A binder at this site had to cover exposed aromatic and aliphatic side chains while also satisfying the acidic groups lying among them, which are costly to strip of water without a polar partner. The site was a largely helical surface of a nuclear transport factor 2 family protein from Corallococcus, and the binder was a nanobody. The structures and binding effects described here, however plausible, were computed and not measured.

Target sequence: MSSGAPAATMTGAPQSQTQGRRQPMLKETHANVESSRSAQSTRARMVDTVYCYFDEVLGQGRLELIDALMTPGVALRGPARPESGAGREGLRRFVRKLRGSAPGVQFALERRAIQGNKVAVRWRAEGSHPGPVPRGLYVFVFEDDRVAELWMHDLDPDSCSAVGLPRRAA

Starting nanobody: QLQLVESGGGLVQAGGSMRLSCAASGFSDGSIMGWHRQAPGKQRELVAKIYSTITVYDDSVKGRFTISRDNTKNTVYLQMNSLKVEDTAVYYCAASQGGGYPRLDYWGQGTQVTVSS

Predicted structure:
Amino acid sequence: MSSGAPAATMTGAPQSQTQGRRQPMLKETHANVESSRSAQSTRARMVDTVYCYFDEVLGQGRLELIDALMTPGVALRGPARPESGAGREGLRRFVRKLRGSAPGVQFALERRAIQGNKVAVRWRAEGSHPGPVPRGLYVFVFEDDRVAELWMHDLDPDSCSAVGLPRRAA
Amino acid sequence: QLQLVESGGGLVQAGGSMRLSCAASGFSDGSIMGWHRQAPGKQRELVAKIYSTITVYDDSVKGRFTISRDNTKNTVYLQMNSLKVEDTAVYYCAASQGGGYPRLDYWGQGTQVTVSS
Repeated sequence: MSSGAPAATMTGAPQSQTQGRRQPMLKETHANVESSRSAQSTRARMVDTVYCYFDEVLGQGRLELIDALMTPGVALRGPARPESGAGREGLRRFVRKLRGSAPGVQFALERRAIQGNKVAVRWRAEGSHPGPVPRGLYVFVFEDDRVAELWMHDLDPDSCSAVGLPRRAA
Repeated sequence: QLQLVESGGGLVQAGGSMRLSCAASGFSDGSIMGWHRQAPGKQRELVAKIYSTITVYDDSVKGRFTISRDNTKNTVYLQMNSLKVEDTAVYYCAASQGGGYPRLDYWGQGTQVTVSS
């Protein structure tokens, strides 16, 4: 027979205690703690989504992850947006082209900034060909846990064009 | 300072299950964590990675292995079901530093998993 005394409830727990459960966690005693951690966890999830996009989608060609990372109507914006069409499928076409023309390319993230529902990343592309290292700036605009807008700007358009990355219109 | 400590390995019969744990200390928020394995005479290979709640698996383990993470304990788990003799390897926990450095540069000591027929 297991001992029965439950742990004390957290101070300030919200009334709807069953709502905050994410993993096999104690349901009701952690609601307020989960709310505070959910705000921090939301920022961490945004950053991890961005890293997953660079590492797995761009760097490994795992196109199946696009549905998990992007909203269905994800908008590709900015002067370096690809000419591959709109939405998730447009993004898939872009990545297929990138992986075809630069199959060894990997992305290194130089700097990151987070504000509200936005993650800005300065990146460089490595291991694709001799020549100048392509660099760019992406801004990921989140809707809940998925990217709804991806703003694309290259910082070195000649290098980006050489590896098949979209370049900004002059 | 930065430490990854694996536990849970051992001997198991084919078809059995085993759960590995990896406790992480000293890592920043946003660390990416994963498991790799190295069989005798083979190169180290990815088993699974977790980006917050987004998971990636090698095809050889998809459907049998599950990676999960408890951020309150800074611990990552690998649940291994339907184990095969071919899964015999040293399993390594790996993590990124966090703070904008996504590369898995930190490694634990490894834990042996042996699957007997």

Residues were numbered sequentially along each chain, not by an antibody scheme. Each round made one substitution in the running best, initially the starting nanobody.

Round 1 made Y51->R in CDR2. The binder's tyrosine lay against target D48, Y51, C52 and E56 and hydrogen-bonded to D55 and E56. The variant came out far behind in the prediction. It had no reliable pose, suggesting that a positive charge could not replace the ring, even among acidic neighbours.

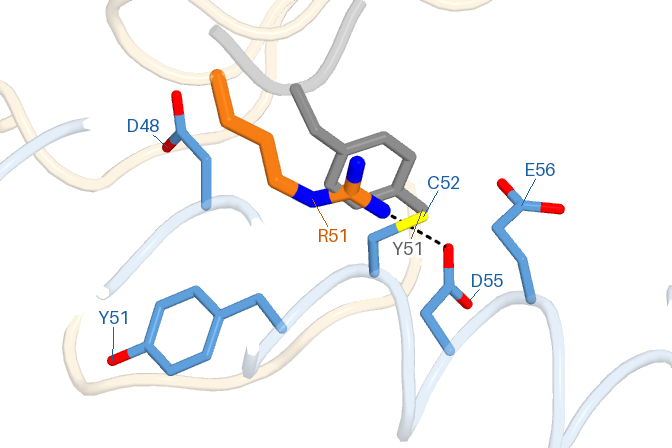
Binder Y51->R, with the old side chain gray, the new one orange, and target D48, Y51, C52, D55 and E56 blue. In every panel, a dashed line is a polar contact in that particular model; only those that persist from model to model count as bonds in the text.

Round 2 replaced the same ring and its hydrogen bonds through Y51->P. This fell far behind in the prediction, with no dependable placement. Proline lacked both aromatic surface and hydroxyl, and may also have distorted CDR2.

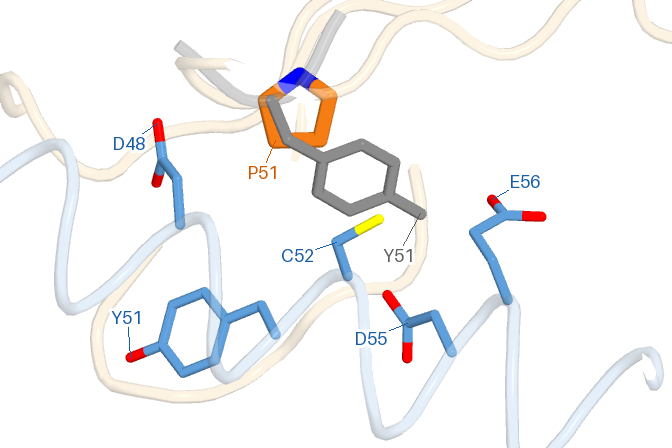
Y51->P laid onto the earlier pose, with target D48, Y51, C52, D55 and E56.

In round 3, Y51->F removed only the hydroxyl that bonded to target D55 and E56. The prediction put it behind. In a shifted pose, phenylalanine rested on target D48 and C52 without those bonds, so the hydroxyl probably helped anchor the ring.

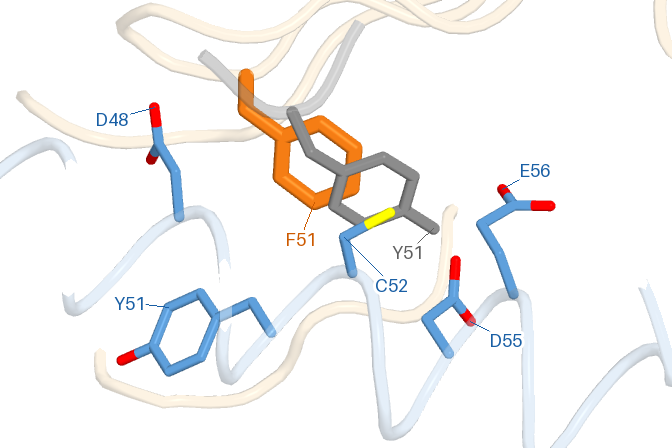
Y51->F beside target D48, Y51, C52, D55 and E56.

Round 4 tried Y51->K, offering an amine to the acids that tyrosine had contacted. It came out far behind in the prediction and could not be placed confidently. As with arginine, a flexible cation seemed a poor stand-in for a flat ring.

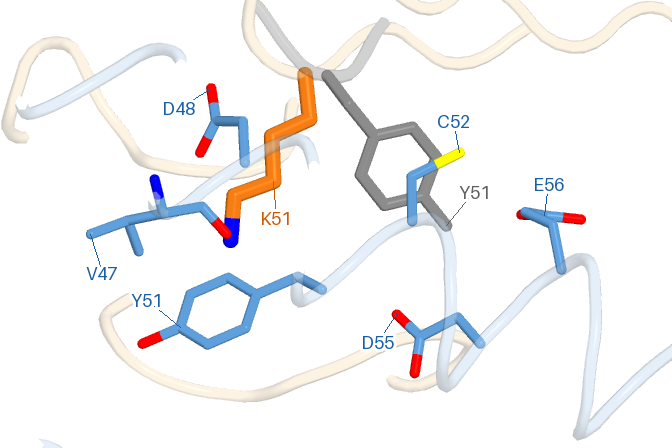
Y51->K laid onto the earlier pose, with target V47, D48, Y51, C52, D55 and E56.

Round 5, Y51->I, put a branched hydrocarbon where the ring had met target Y51 and C52. The prediction left it far behind, without a credible pose. Phenylalanine had lost least among these replacements, implying that aromatic shape mattered beyond mere hydrophobicity.

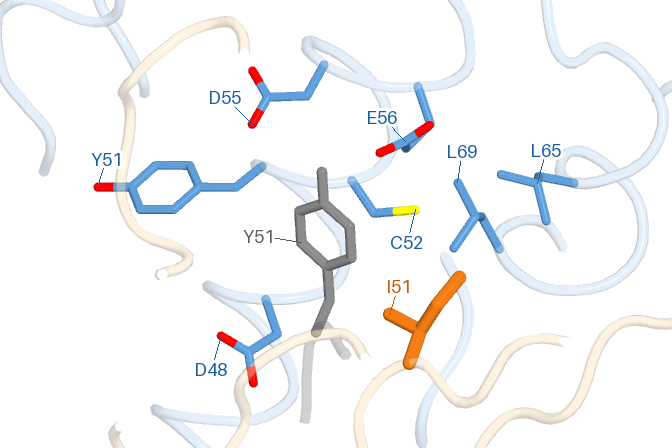
Y51->I among target D48, Y51, C52, D55, E56, L65 and L69.

Round 6 made V56->Y in CDR2, where valine sat against target E56 and R62. The design landed far behind in the prediction. No trustworthy pose emerged; perhaps the space was too tight for a ring.

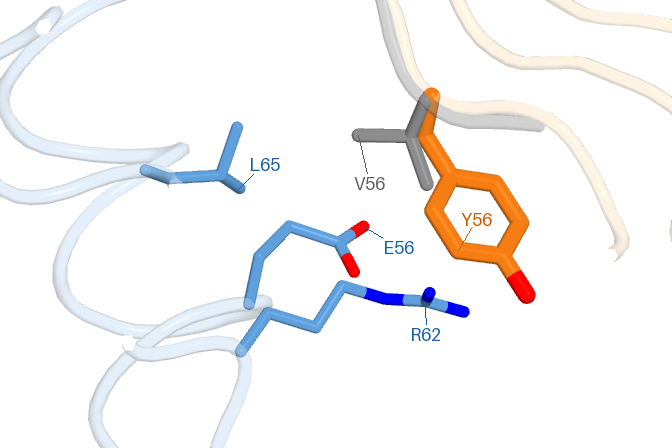
V56->Y laid onto the earlier pose, with target E56, R62 and L65.

In round 7, I54->Y changed a CDR2 residue touching target T49 and L69. It came out behind in the prediction. Tyrosine kept both contacts, reached target C52 and hydrogen-bonded to T49, while binder S52 gained a bond to target D48. However, the pose shifted and binder G100 lost its backbone bond to target Y51, possibly the price of fitting a larger residue.

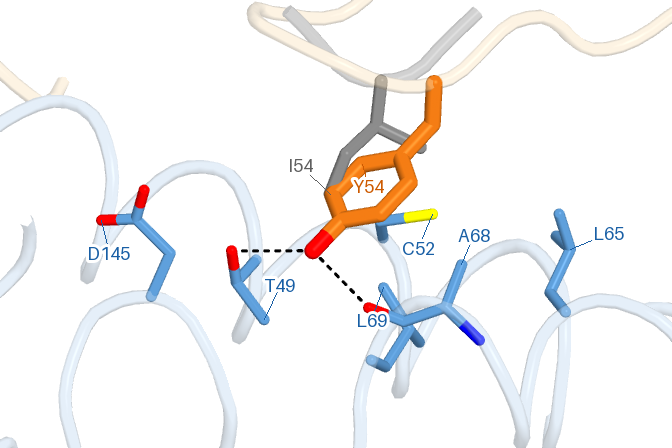
I54->Y with target T49, C52, L65, A68, L69 and D145.

Round 8 made S52->K in CDR2. Serine nestled against target R45 and D48, its backbone hydrogen-bonding to D48. The prediction placed the variant far behind and gave no reliable pose. Lysine may have been too long, or repelled by target R45.

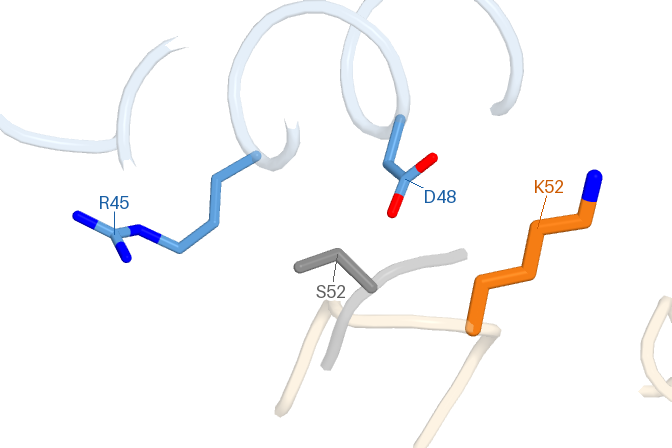
S52->K beside target R45 and D48.

Round 9 made G100->E in CDR3, where glycine's backbone hydrogen-bonded to target Y51. This came out ahead in the prediction and became the running best. Glutamate kept that bond in a different pose but added no side-chain contact, leaving the gain unexplained. Replacing glycine may have restrained the loop.

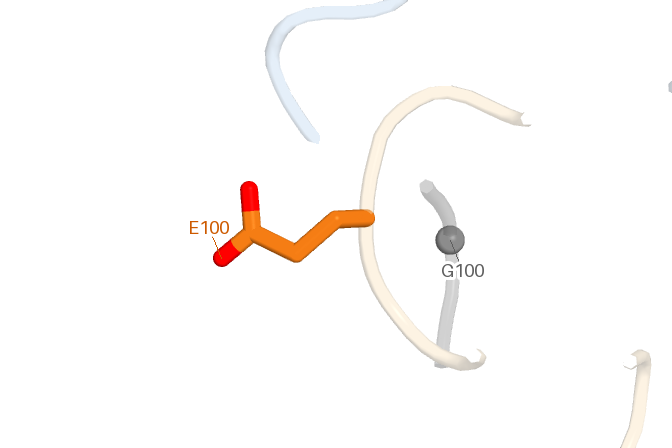
G100->E, with the old binder laid onto the new pose and no target residue close enough to draw.

With E100 carried forward, round 10 tried P102->L at a CDR3 proline resting on target Y51. In the prediction it fell behind. Leucine touched target Y51, F54 and L109 in a changed pose, so proline's hold on loop shape was perhaps worth more than wider hydrophobic contact.

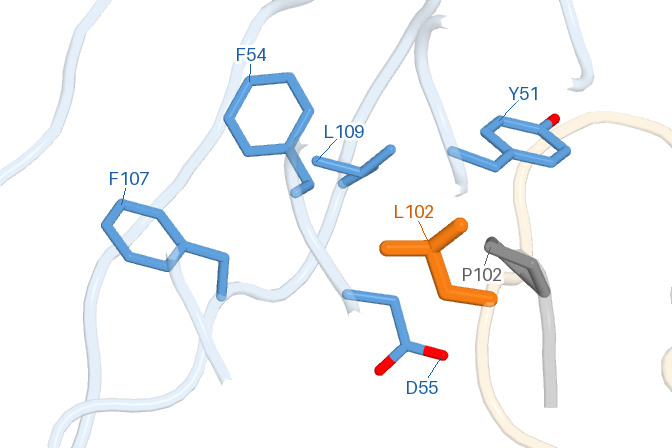
P102->L with target Y51, F54, D55, F107 and L109.

Round 11 made R103->Y in CDR3, where arginine only grazed target E126. The two designs came out about level in the prediction, and arginine stayed. Tyrosine brushed target D55 and F107 in a different pose; apparently neither residue contributed much at this stage.

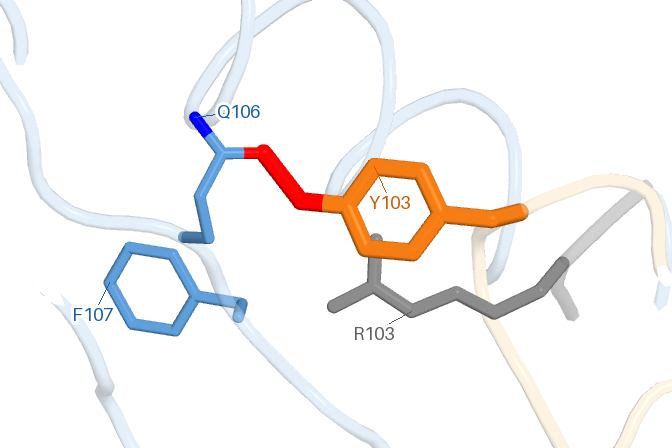
R103->Y near target Q106 and F107, with the old binder laid onto the new pose.

Round 12 tried I54->E, at an isoleucine that now leaned on target L69. The prediction put the variant behind. Glutamate lay against target L65 and A68 in another pose, where nonpolar neighbours offered its charge little. Together with the tyrosine result, this suggested a preference for a moderately sized aliphatic residue.

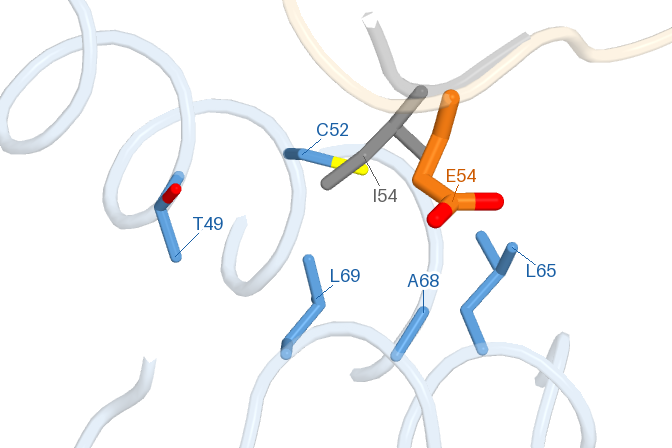
I54->E with target T49, C52, L65, A68 and L69.

In round 13, K49->Y replaced the CDR2 lysine that formed a salt bridge with target E56. It came out far behind in the prediction, with no convincing pose. Loss of the charge pair was a likely cause, though the ring's bulk could have contributed.

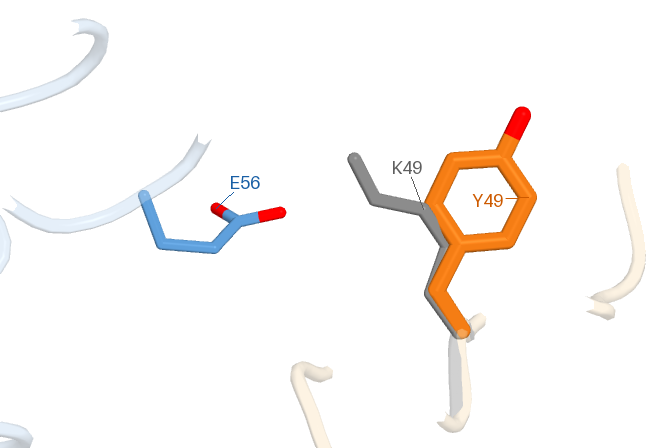
K49->Y laid onto the earlier pose, with target E56.

Round 14 made Q97->Y at a CDR3 position with no consistent target contact. The prediction put it ahead, and Y97 joined E100 in the running best. The pose changed, but tyrosine found no lasting partner either. Its effect may have been indirect, through the arrangement of CDR3.

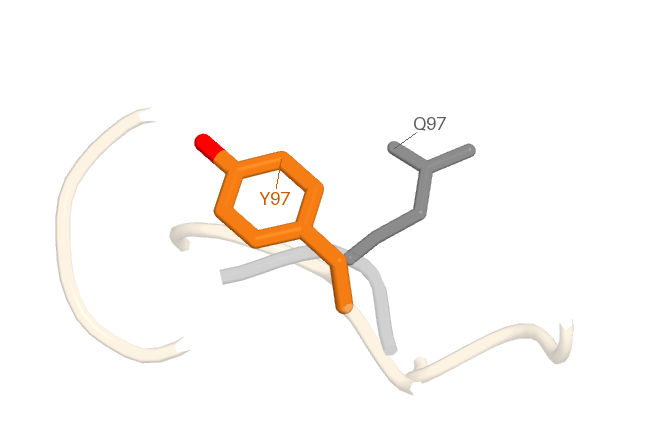
Q97->Y, with the old binder laid onto the new pose and no target residue within drawing range.

Round 15 tried P102->T, with the proline now just skimming target E110. The variant finished far behind in the prediction. Threonine contacted target Y51, D55 and L109 and hydrogen-bonded to D55. As the pose shifted, binder S52 gained a bond to target D48, and the backbone of binder Y57 gained one to target R62. Against that, binder Y51 and Y101 lost their packing on target D55 and R111 respectively, and binder S52 lost its bond to target Q40. As with leucine, new contacts apparently could not make up for proline's rigidity.

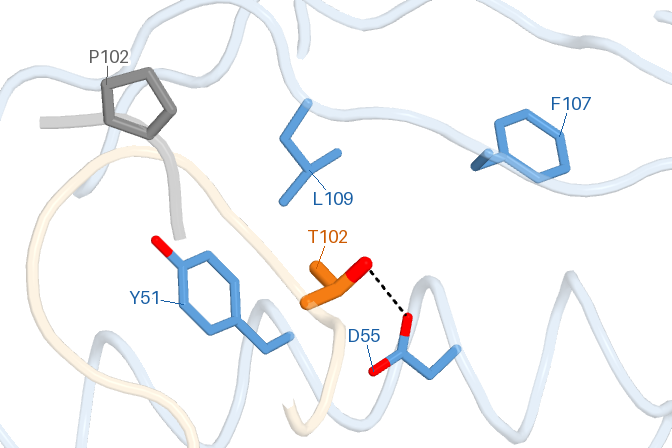
P102->T near target Y51, D55, F107 and L109, with the old binder laid onto the new pose.

Round 16 made Y101->R in CDR3, where the ring lay against target R111. This came out behind in the prediction. In a different pose, arginine touched target A108 and formed a salt bridge with E126, but sat near target R124. Repulsion there and the lost ring contact may have outweighed the bridge.

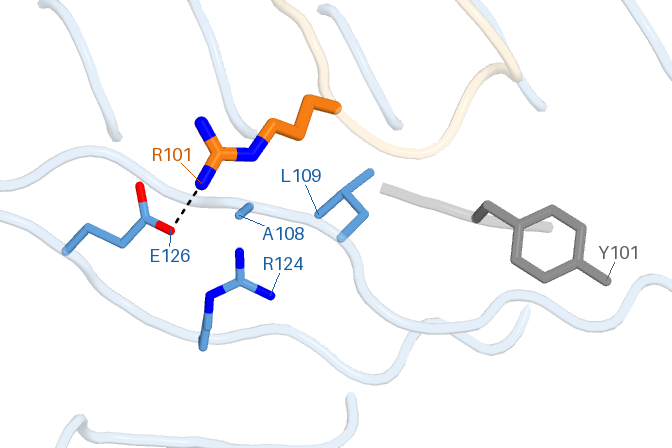
Y101->R near target A108, L109, R124 and E126, with the old binder laid onto the new pose.

Round 17 made I32->P in CDR1, where isoleucine contacted target D48 and Y51. The prediction left it far behind. The pose changed and proline retained only the target Y51 contact, probably because it had less reach or bent the loop.

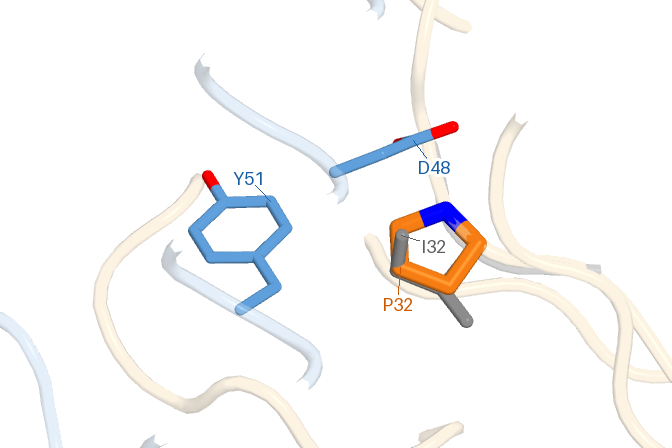
I32->P near target D48 and Y51, with the old binder laid onto the new pose.

The best design overall was that of round 14, carrying G100->E and Q97->Y. It came out far ahead of the start in the prediction, with a confidently modelled interface.

Final nanobody: QLQLVESGGGLVQAGGSMRLSCAASGFSDGSIMGWHRQAPGKQRELVAKIYSTITVYDDSVKGRFTISRDNTKNTVYLQMNSLKVEDTAVYYCAASYGGEYPRLDYWGQGTQVTVSS

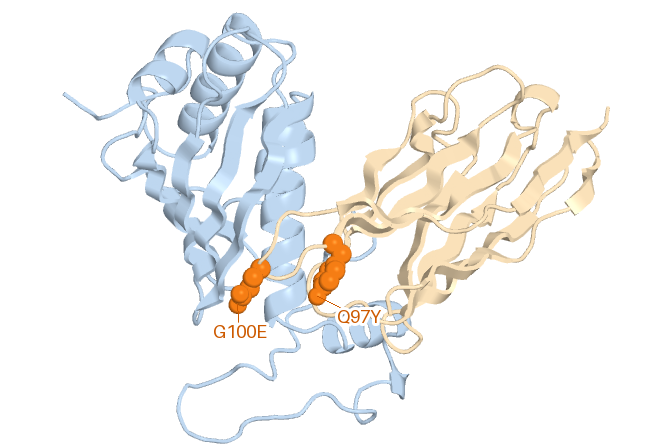
The final complex, with the target pale blue, the binder pale orange, and the side chains from Q97->Y and G100->E as orange spheres.

The predictions favored a CDR2 matched closely to the target's acidic helix. Binder Y51 needed its ring for packing and its hydroxyl for target D55 and E56, while binder K49 supplied a positive partner for E56. Around them, the preferred binder residues were a small polar S52 by target Q40 and D48, an aliphatic I54 against target C52, A68 and L69, and a compact V56 against target E56 and R62. In CDR1, aliphatic I32 covered target D48 and Y51, and D29, which was never varied, hydrogen-bonded to target S41.

In CDR3, the predictions favored Y97, E100 and P102, probably for loop shape, along with aromatic Y101 against target R111. In the final model, the backbones of binder G99 and E100 bonded to target R112, while binder R103 lay on target Y51 and paired with D55. The predictions argued against bulkier residues at binder positions 52, 54 and 56, new prolines at 32 and 51, and trading packing residues for charges, even where a substitution brought extra contacts.